# Fitting a minibinder to methylmalonyl-CoA epimerase

The binder covers a patch of strand, loop and helix on methylmalonyl-CoA epimerase from Flavobacteriales.

The target sequence: MVSTFQRIEHIGIAVNDIDSAEILYSKILNSKPYKREEVESQGVLTSFFQVGDNKIELLQAMSLESPISSFISQKGEGIHHIAYLVSDISREMNRLSKSGFSLIDEKPLKGADNMWVAFLHPKTTGGTLIELCQPIPLK

The starting 85-residue binder: MLKIKIRLISSLSKNTKAKTSGKKPKDEKGKKIIKKAAELIEKEYGIDKENMDYQLKDAPGNTYLVLAKDKKTGKRKMFVIEILD

The patch takes in the target's N16 and D17, a strand and loop running from Q60 to E65, and a helix carrying S69, I72 and S73. All structures and binding outcomes here come from computation, with nothing measured in a lab. Each design makes a few swaps in the template, the best binder so far.

## The binder's sheet and first strand

Should we worry about G to A at position 22 with V to A at position 80? No, binding is predicted to improve. The binder's loop residue 22 still grazes the target's L64 and E65, and its smaller strand residue 80 still meets S73. Binder R7 now also rests against the target's I72 and G76, perhaps reflecting a closer fit, though neither swap can claim sole credit. This becomes the template.

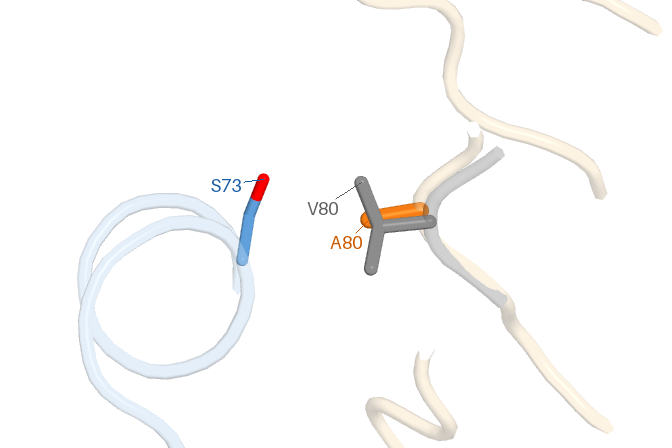
V to A at position 80 beside target S73, with the old side chain gray, the new one orange and the target blue. In every panel, a dashed line is a polar contact in that particular model; the description keeps to bonds found in a majority of the models.

What is the verdict on I to V at position 9, S to N at 10 and A to E at 22? A severe hindrance, as modelled, with no reliable placement on the target. In the template, binder I9 touches the target's helix and S10 hydrogen-bonds to Q60 and A61, so reshaping both may unseat the first strand.

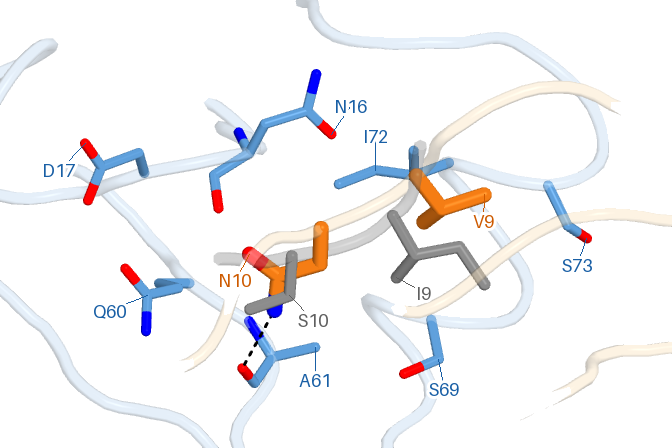
I to V at position 9 and S to N at 10, with target N16, Q60, A61 and I72.

Does L to K at position 8, T to F at 20 and M to L at 78 give more or less avid binding? Far less avid, the prediction says, and the docking is uncertain. The swaps alter a residue lying against target N16, remove a hydroxyl bonded to E65, and branch a flexible side chain spanning A61 to L64. Any could be responsible.

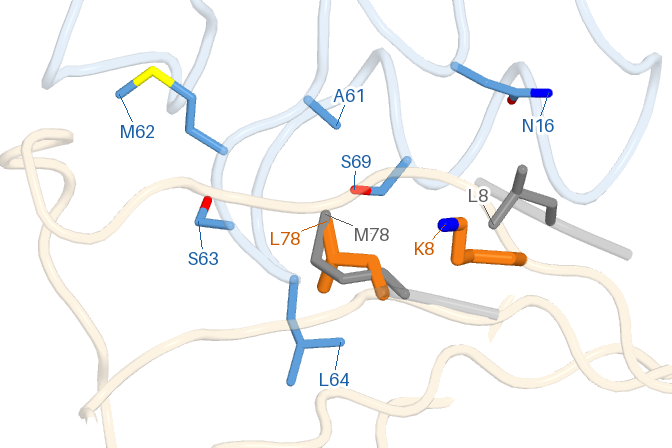
M to L at position 78 and L to K at 8, with target N16 and A61 to L64.

How do S to G at position 10, A to H at 22 and K to R at 57 look? Very poor: computed binding falls sharply. Binder H22 and R57 both contact the target's L64, but glycine cannot supply serine's bonds to Q60 and A61, and binder I9 loses its backbone bond to N16. Anchoring the first strand seems to outweigh the additions.

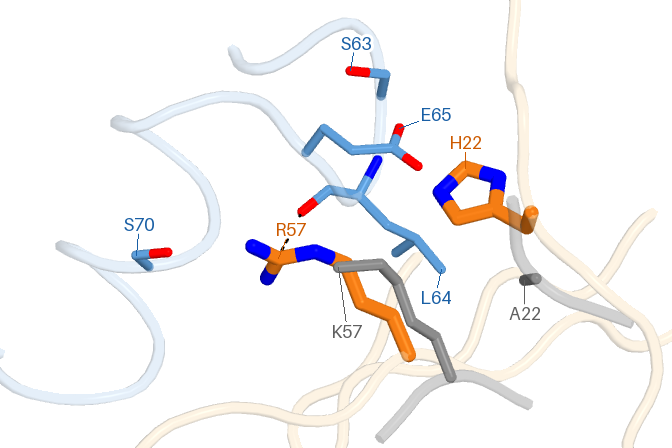
K to R at position 57 and A to H at 22, near target L64 and E65.

Do S to L at position 11 and L to V at 67 make a better binder? No, predicted binding is worse. Binder L11 keeps its backbone bonds to the target's N16 and Q60, and V67 sits against L64. The contacts offer no clear explanation.

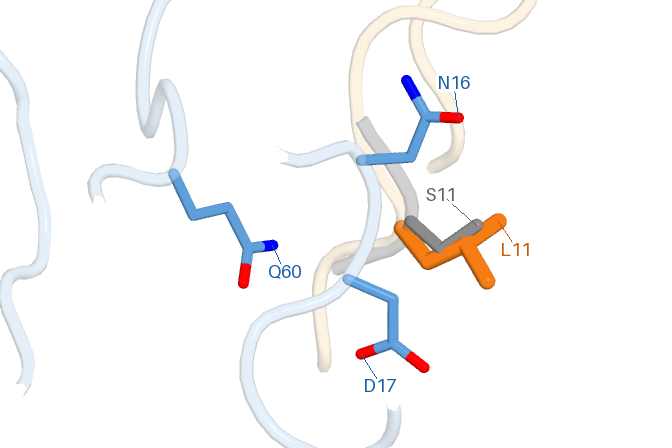
S to L at position 11, with target N16, D17 and Q60.

## Along the target's M62 to E65 loop

Is there cause for concern in T to V at position 16, K to E at 36 and L to F at 65? No, binding is expected to strengthen. Binder V16 keeps threonine's contact with the target's M62 while being more hydrophobic, and E36 lies away from the interface. On the third strand, F65 keeps leucine's contact with target L64 and also reaches S73. The longer reach plausibly helps, though it is not tested alone. All three swaps enter the template.

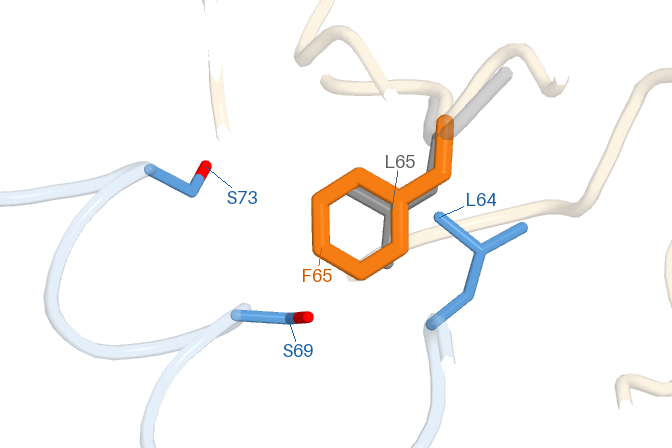
L to F at position 65, with target L64, S69 and S73.

Do L to V at position 8, S to R at 21 and M to N at 78 help or hinder? They hinder greatly in the model, leaving no trustworthy complex. Short, polar asparagine probably cannot replace methionine against the target's A61 to L64, though the other swaps also disturb contact residues.

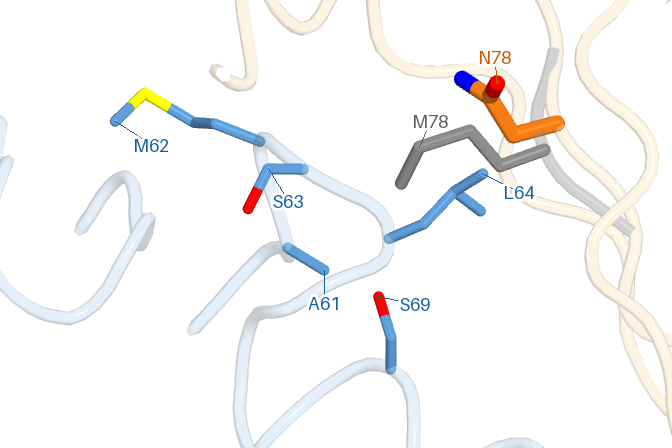
M to N at position 78, laid onto the earlier design's pose, with target A61 to L64.

Is binding tighter or looser with S to T at position 11, V to T at 16 and A to L at 59? Much looser, by prediction. Binder residues 11 and 16 keep their contacts, and 59 has no lasting one. Binder T20 and K57 lose their hold on the target's E65, but why the drop is so large is unclear.

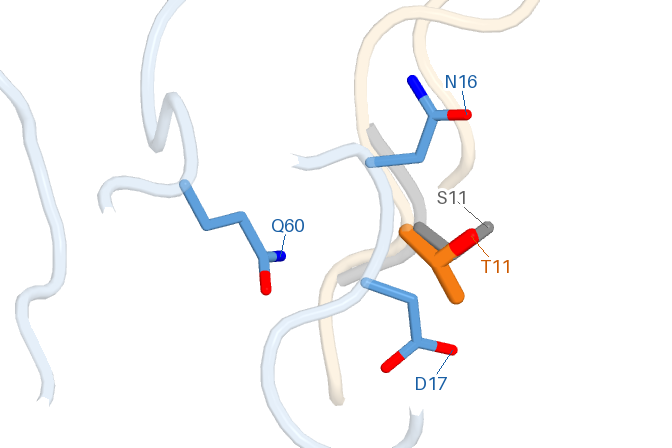
S to T at position 11, with target N16, D17 and Q60.

What is the outlook for S to K at position 21, A to M at 22 and L to K at 67? Bleak, with much weaker modelled binding. Binder M22 reaches the target's L64, but K21 lets go of E65 and K67 leaves L64. The binder's loop gains contacts while its L8 and I9 lose their backbone bonds to N16, suggesting a costly shift.

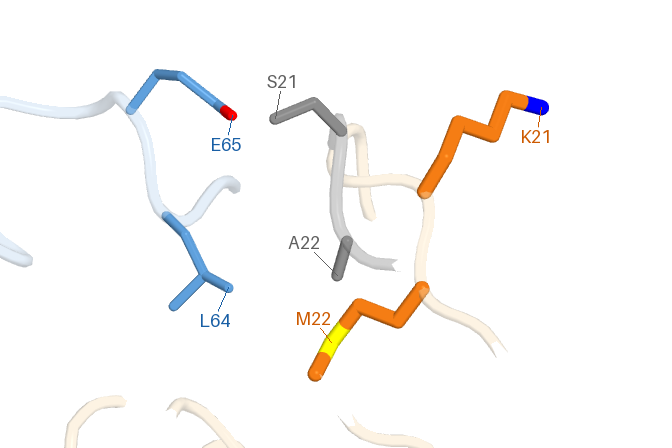
A to M at position 22 and S to K at 21, with target L64 and E65.

Does binding rise with L to A at position 12, V to A at 16 and K to H at 17? No, it is predicted to fall. Binder A12 still touches the target's M62, but A16 does not, and H17 only brushes E38 and E40. Less hydrophobic cover for M62 is a likely cost, alongside lost hydrogen bonds to Q60 and E65.

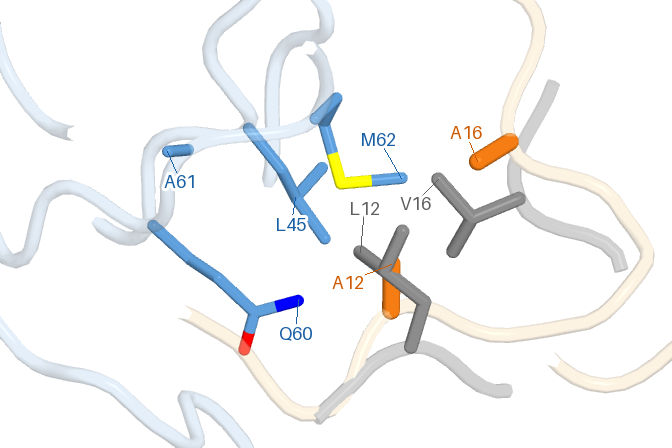
L to A at position 12 and V to A at 16, around target M62.

## The target's helix end and neighbouring loop

Might R to K at position 7 and S to K at 21 spoil binding? No, the prediction is about unchanged, and the template stays. Binder K7 still hydrogen-bonds to the backbone of target S73, though it loses I72 and G76. Binder K21 keeps its backbone bond to E65 here, so this lysine need not be harmful in itself.

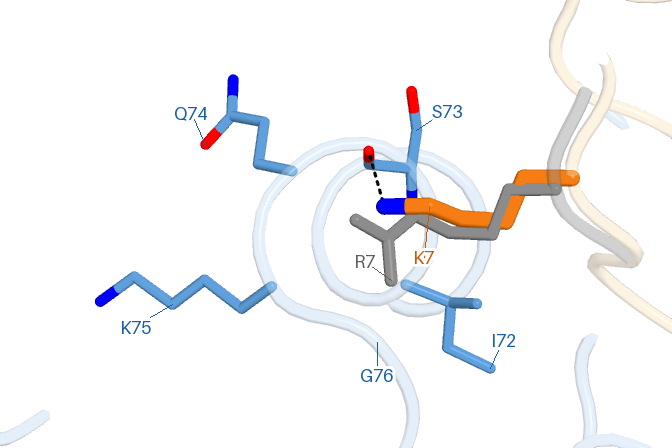
R to K at position 7, with target I72 to G76.

How should we judge K to L at position 57, L to F at 67 and M to I at 78? As a major hindrance to computed binding. Binder L57 and F67 both meet the target's L64, but L57 loses E65, and I78 gives up A61 to S63 and barely reaches L64. Crowding hydrophobic groups around L64 apparently cannot compensate.

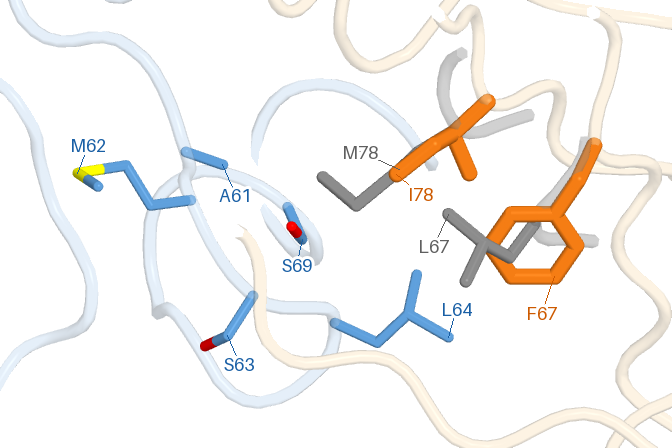
M to I at position 78 and L to F at 67, with target A61 to L64.

Do R to Y at position 7 and A to V at 18 raise or lower avidity? They lower it, as predicted. Binder residue 18 only skims the target's M62 either way, while Y7 loses arginine's contacts with the helix. Exposed backbone carbonyls at a helix end generally suit a flexible, positive hydrogen-bond donor, which may explain the loss.

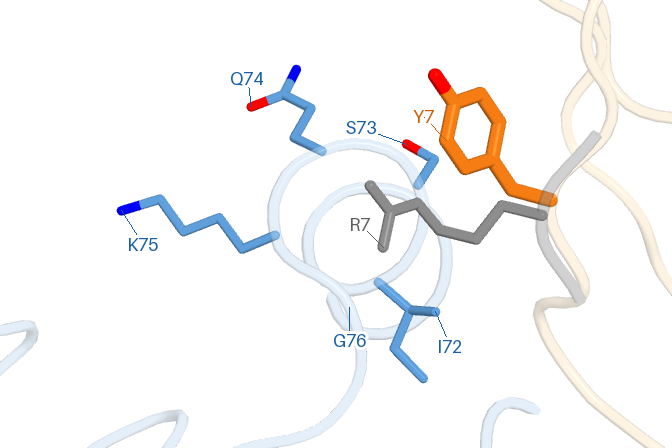
R to Y at position 7, with target I72 to G76.

How promising are L to K at position 8, T to F at 20 and A to N at 22? Not at all: expected binding drops steeply, with no dependable docking. Binder K8 and F20 again fare badly together. Losing threonine's bond to target E65 could matter, but the pair is never separated.

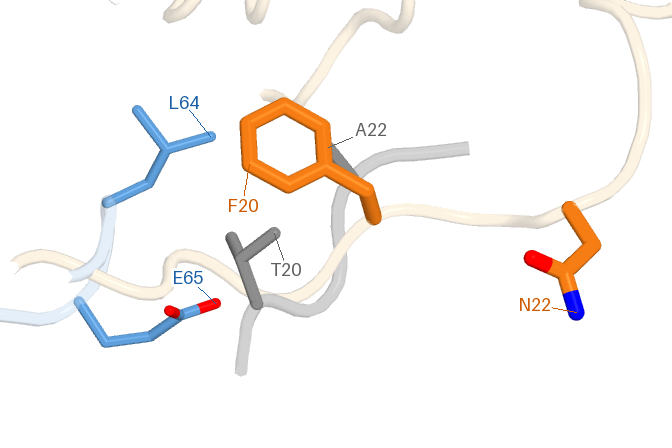
T to F at position 20 and A to N at 22, laid onto the earlier design's pose, near target L64 and E65.

Do K to P at position 14 and Q to I at 55 improve things? No, modelled binding stays about level, and neither swap is kept. Both original residues lack a steady target contact. Binder I55 now brushes target L64 and L67 settles against it, to no evident benefit.

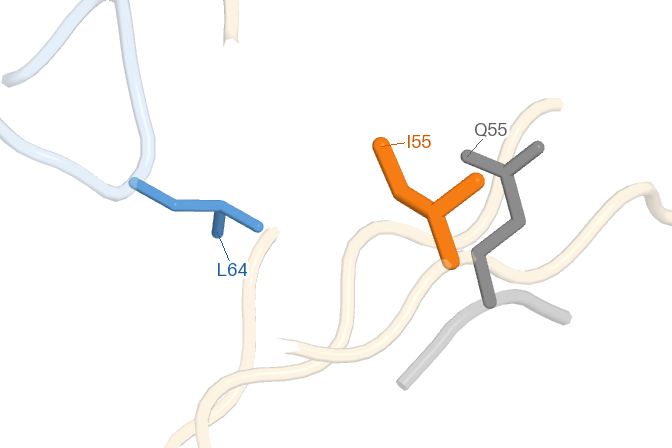
Q to I at position 55, beside target L64.

Should R to W at position 7, S to Y at 10 and S to L at 21 make us uneasy? Yes, binding is predicted to worsen greatly. Binder Y10 spreads across the target's Q60 to L64, yet all three positions lose their hydrogen bonds, as does binder I9 with N16. Bulk seems a poor substitute for polar pairing.

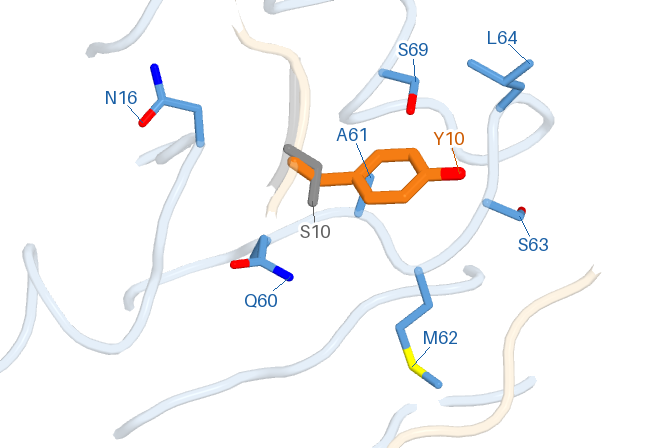
S to Y at position 10, with target N16 and Q60 to L64.

Are S to P at position 11, A to G at 18 and F to Y at 65 a help or a hindrance? A large predicted hindrance, with no convincing bound arrangement. Proline lacks a backbone NH, so it may break the first strand's bonding to target N16 and Q60. The added hydroxyl at binder position 65 cannot be judged separately.

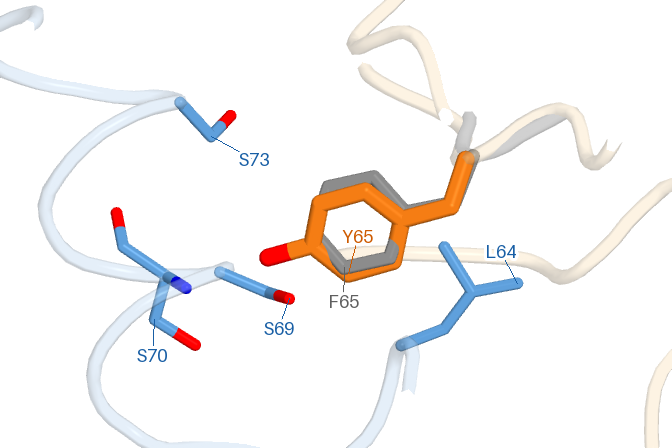
F to Y at position 65, laid onto the earlier design's pose, with target L64 and S73.

Is the target held more or less avidly with R to L at position 7, V to I at 16 and M to Y at 78? Far less, in a model that cannot place the binder confidently. Leucine's side chain cannot hydrogen-bond to the target's helix end, and a rigid tyrosine may fit poorly against A61 to L64.

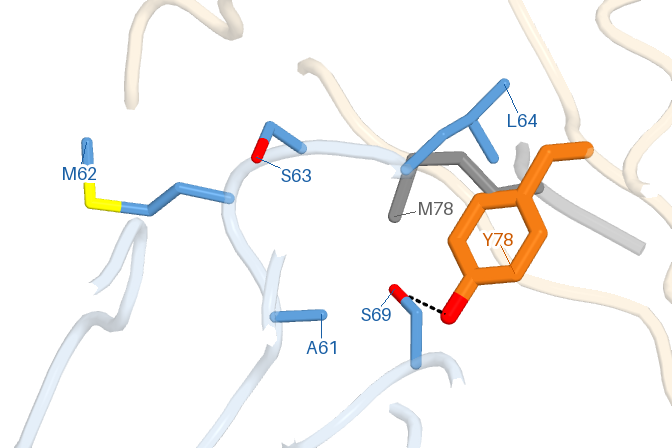
M to Y at position 78, with target A61 to L64.

## The whole interface

The best design carries binder V16, A22, E36, F65 and A80. It is predicted to bind far better than the start, with a confidently modelled interface.

Its sequence: MLKIKIRLISSLSKNVKAKTSAKKPKDEKGKKIIKEAAELIEKEYGIDKENMDYQLKDAPGNTYFVLAKDKKTGKRKMFAIEILD

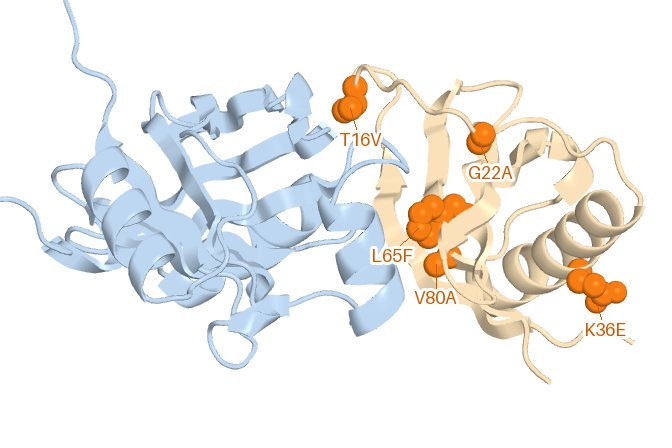
The final complex, with the target pale blue, the binder pale orange and side chains differing from the start as orange spheres.

The predictions favor a binder whose residues 8 to 11 keep their backbone bonds to the target's N16 and Q60, with a small hydroxyl at position 10 bonding to Q60 and A61. They favor arginine, or possibly lysine, at position 7 for the helix end. Binder L12 and V16 cover the target's M62, and flexible M78 spans A61 to L64. Binder F65 bridges L64 and S73, a small A80 suffices against S73, and polar T20, S21 and K57 meet E65.

Because swaps come in groups, the warnings are inferences: avoid proline in the first strand, aromatic or aliphatic replacements at position 7, trimming the cover over target M62, replacing binder M78, and trading hydrogen bonds for bulk.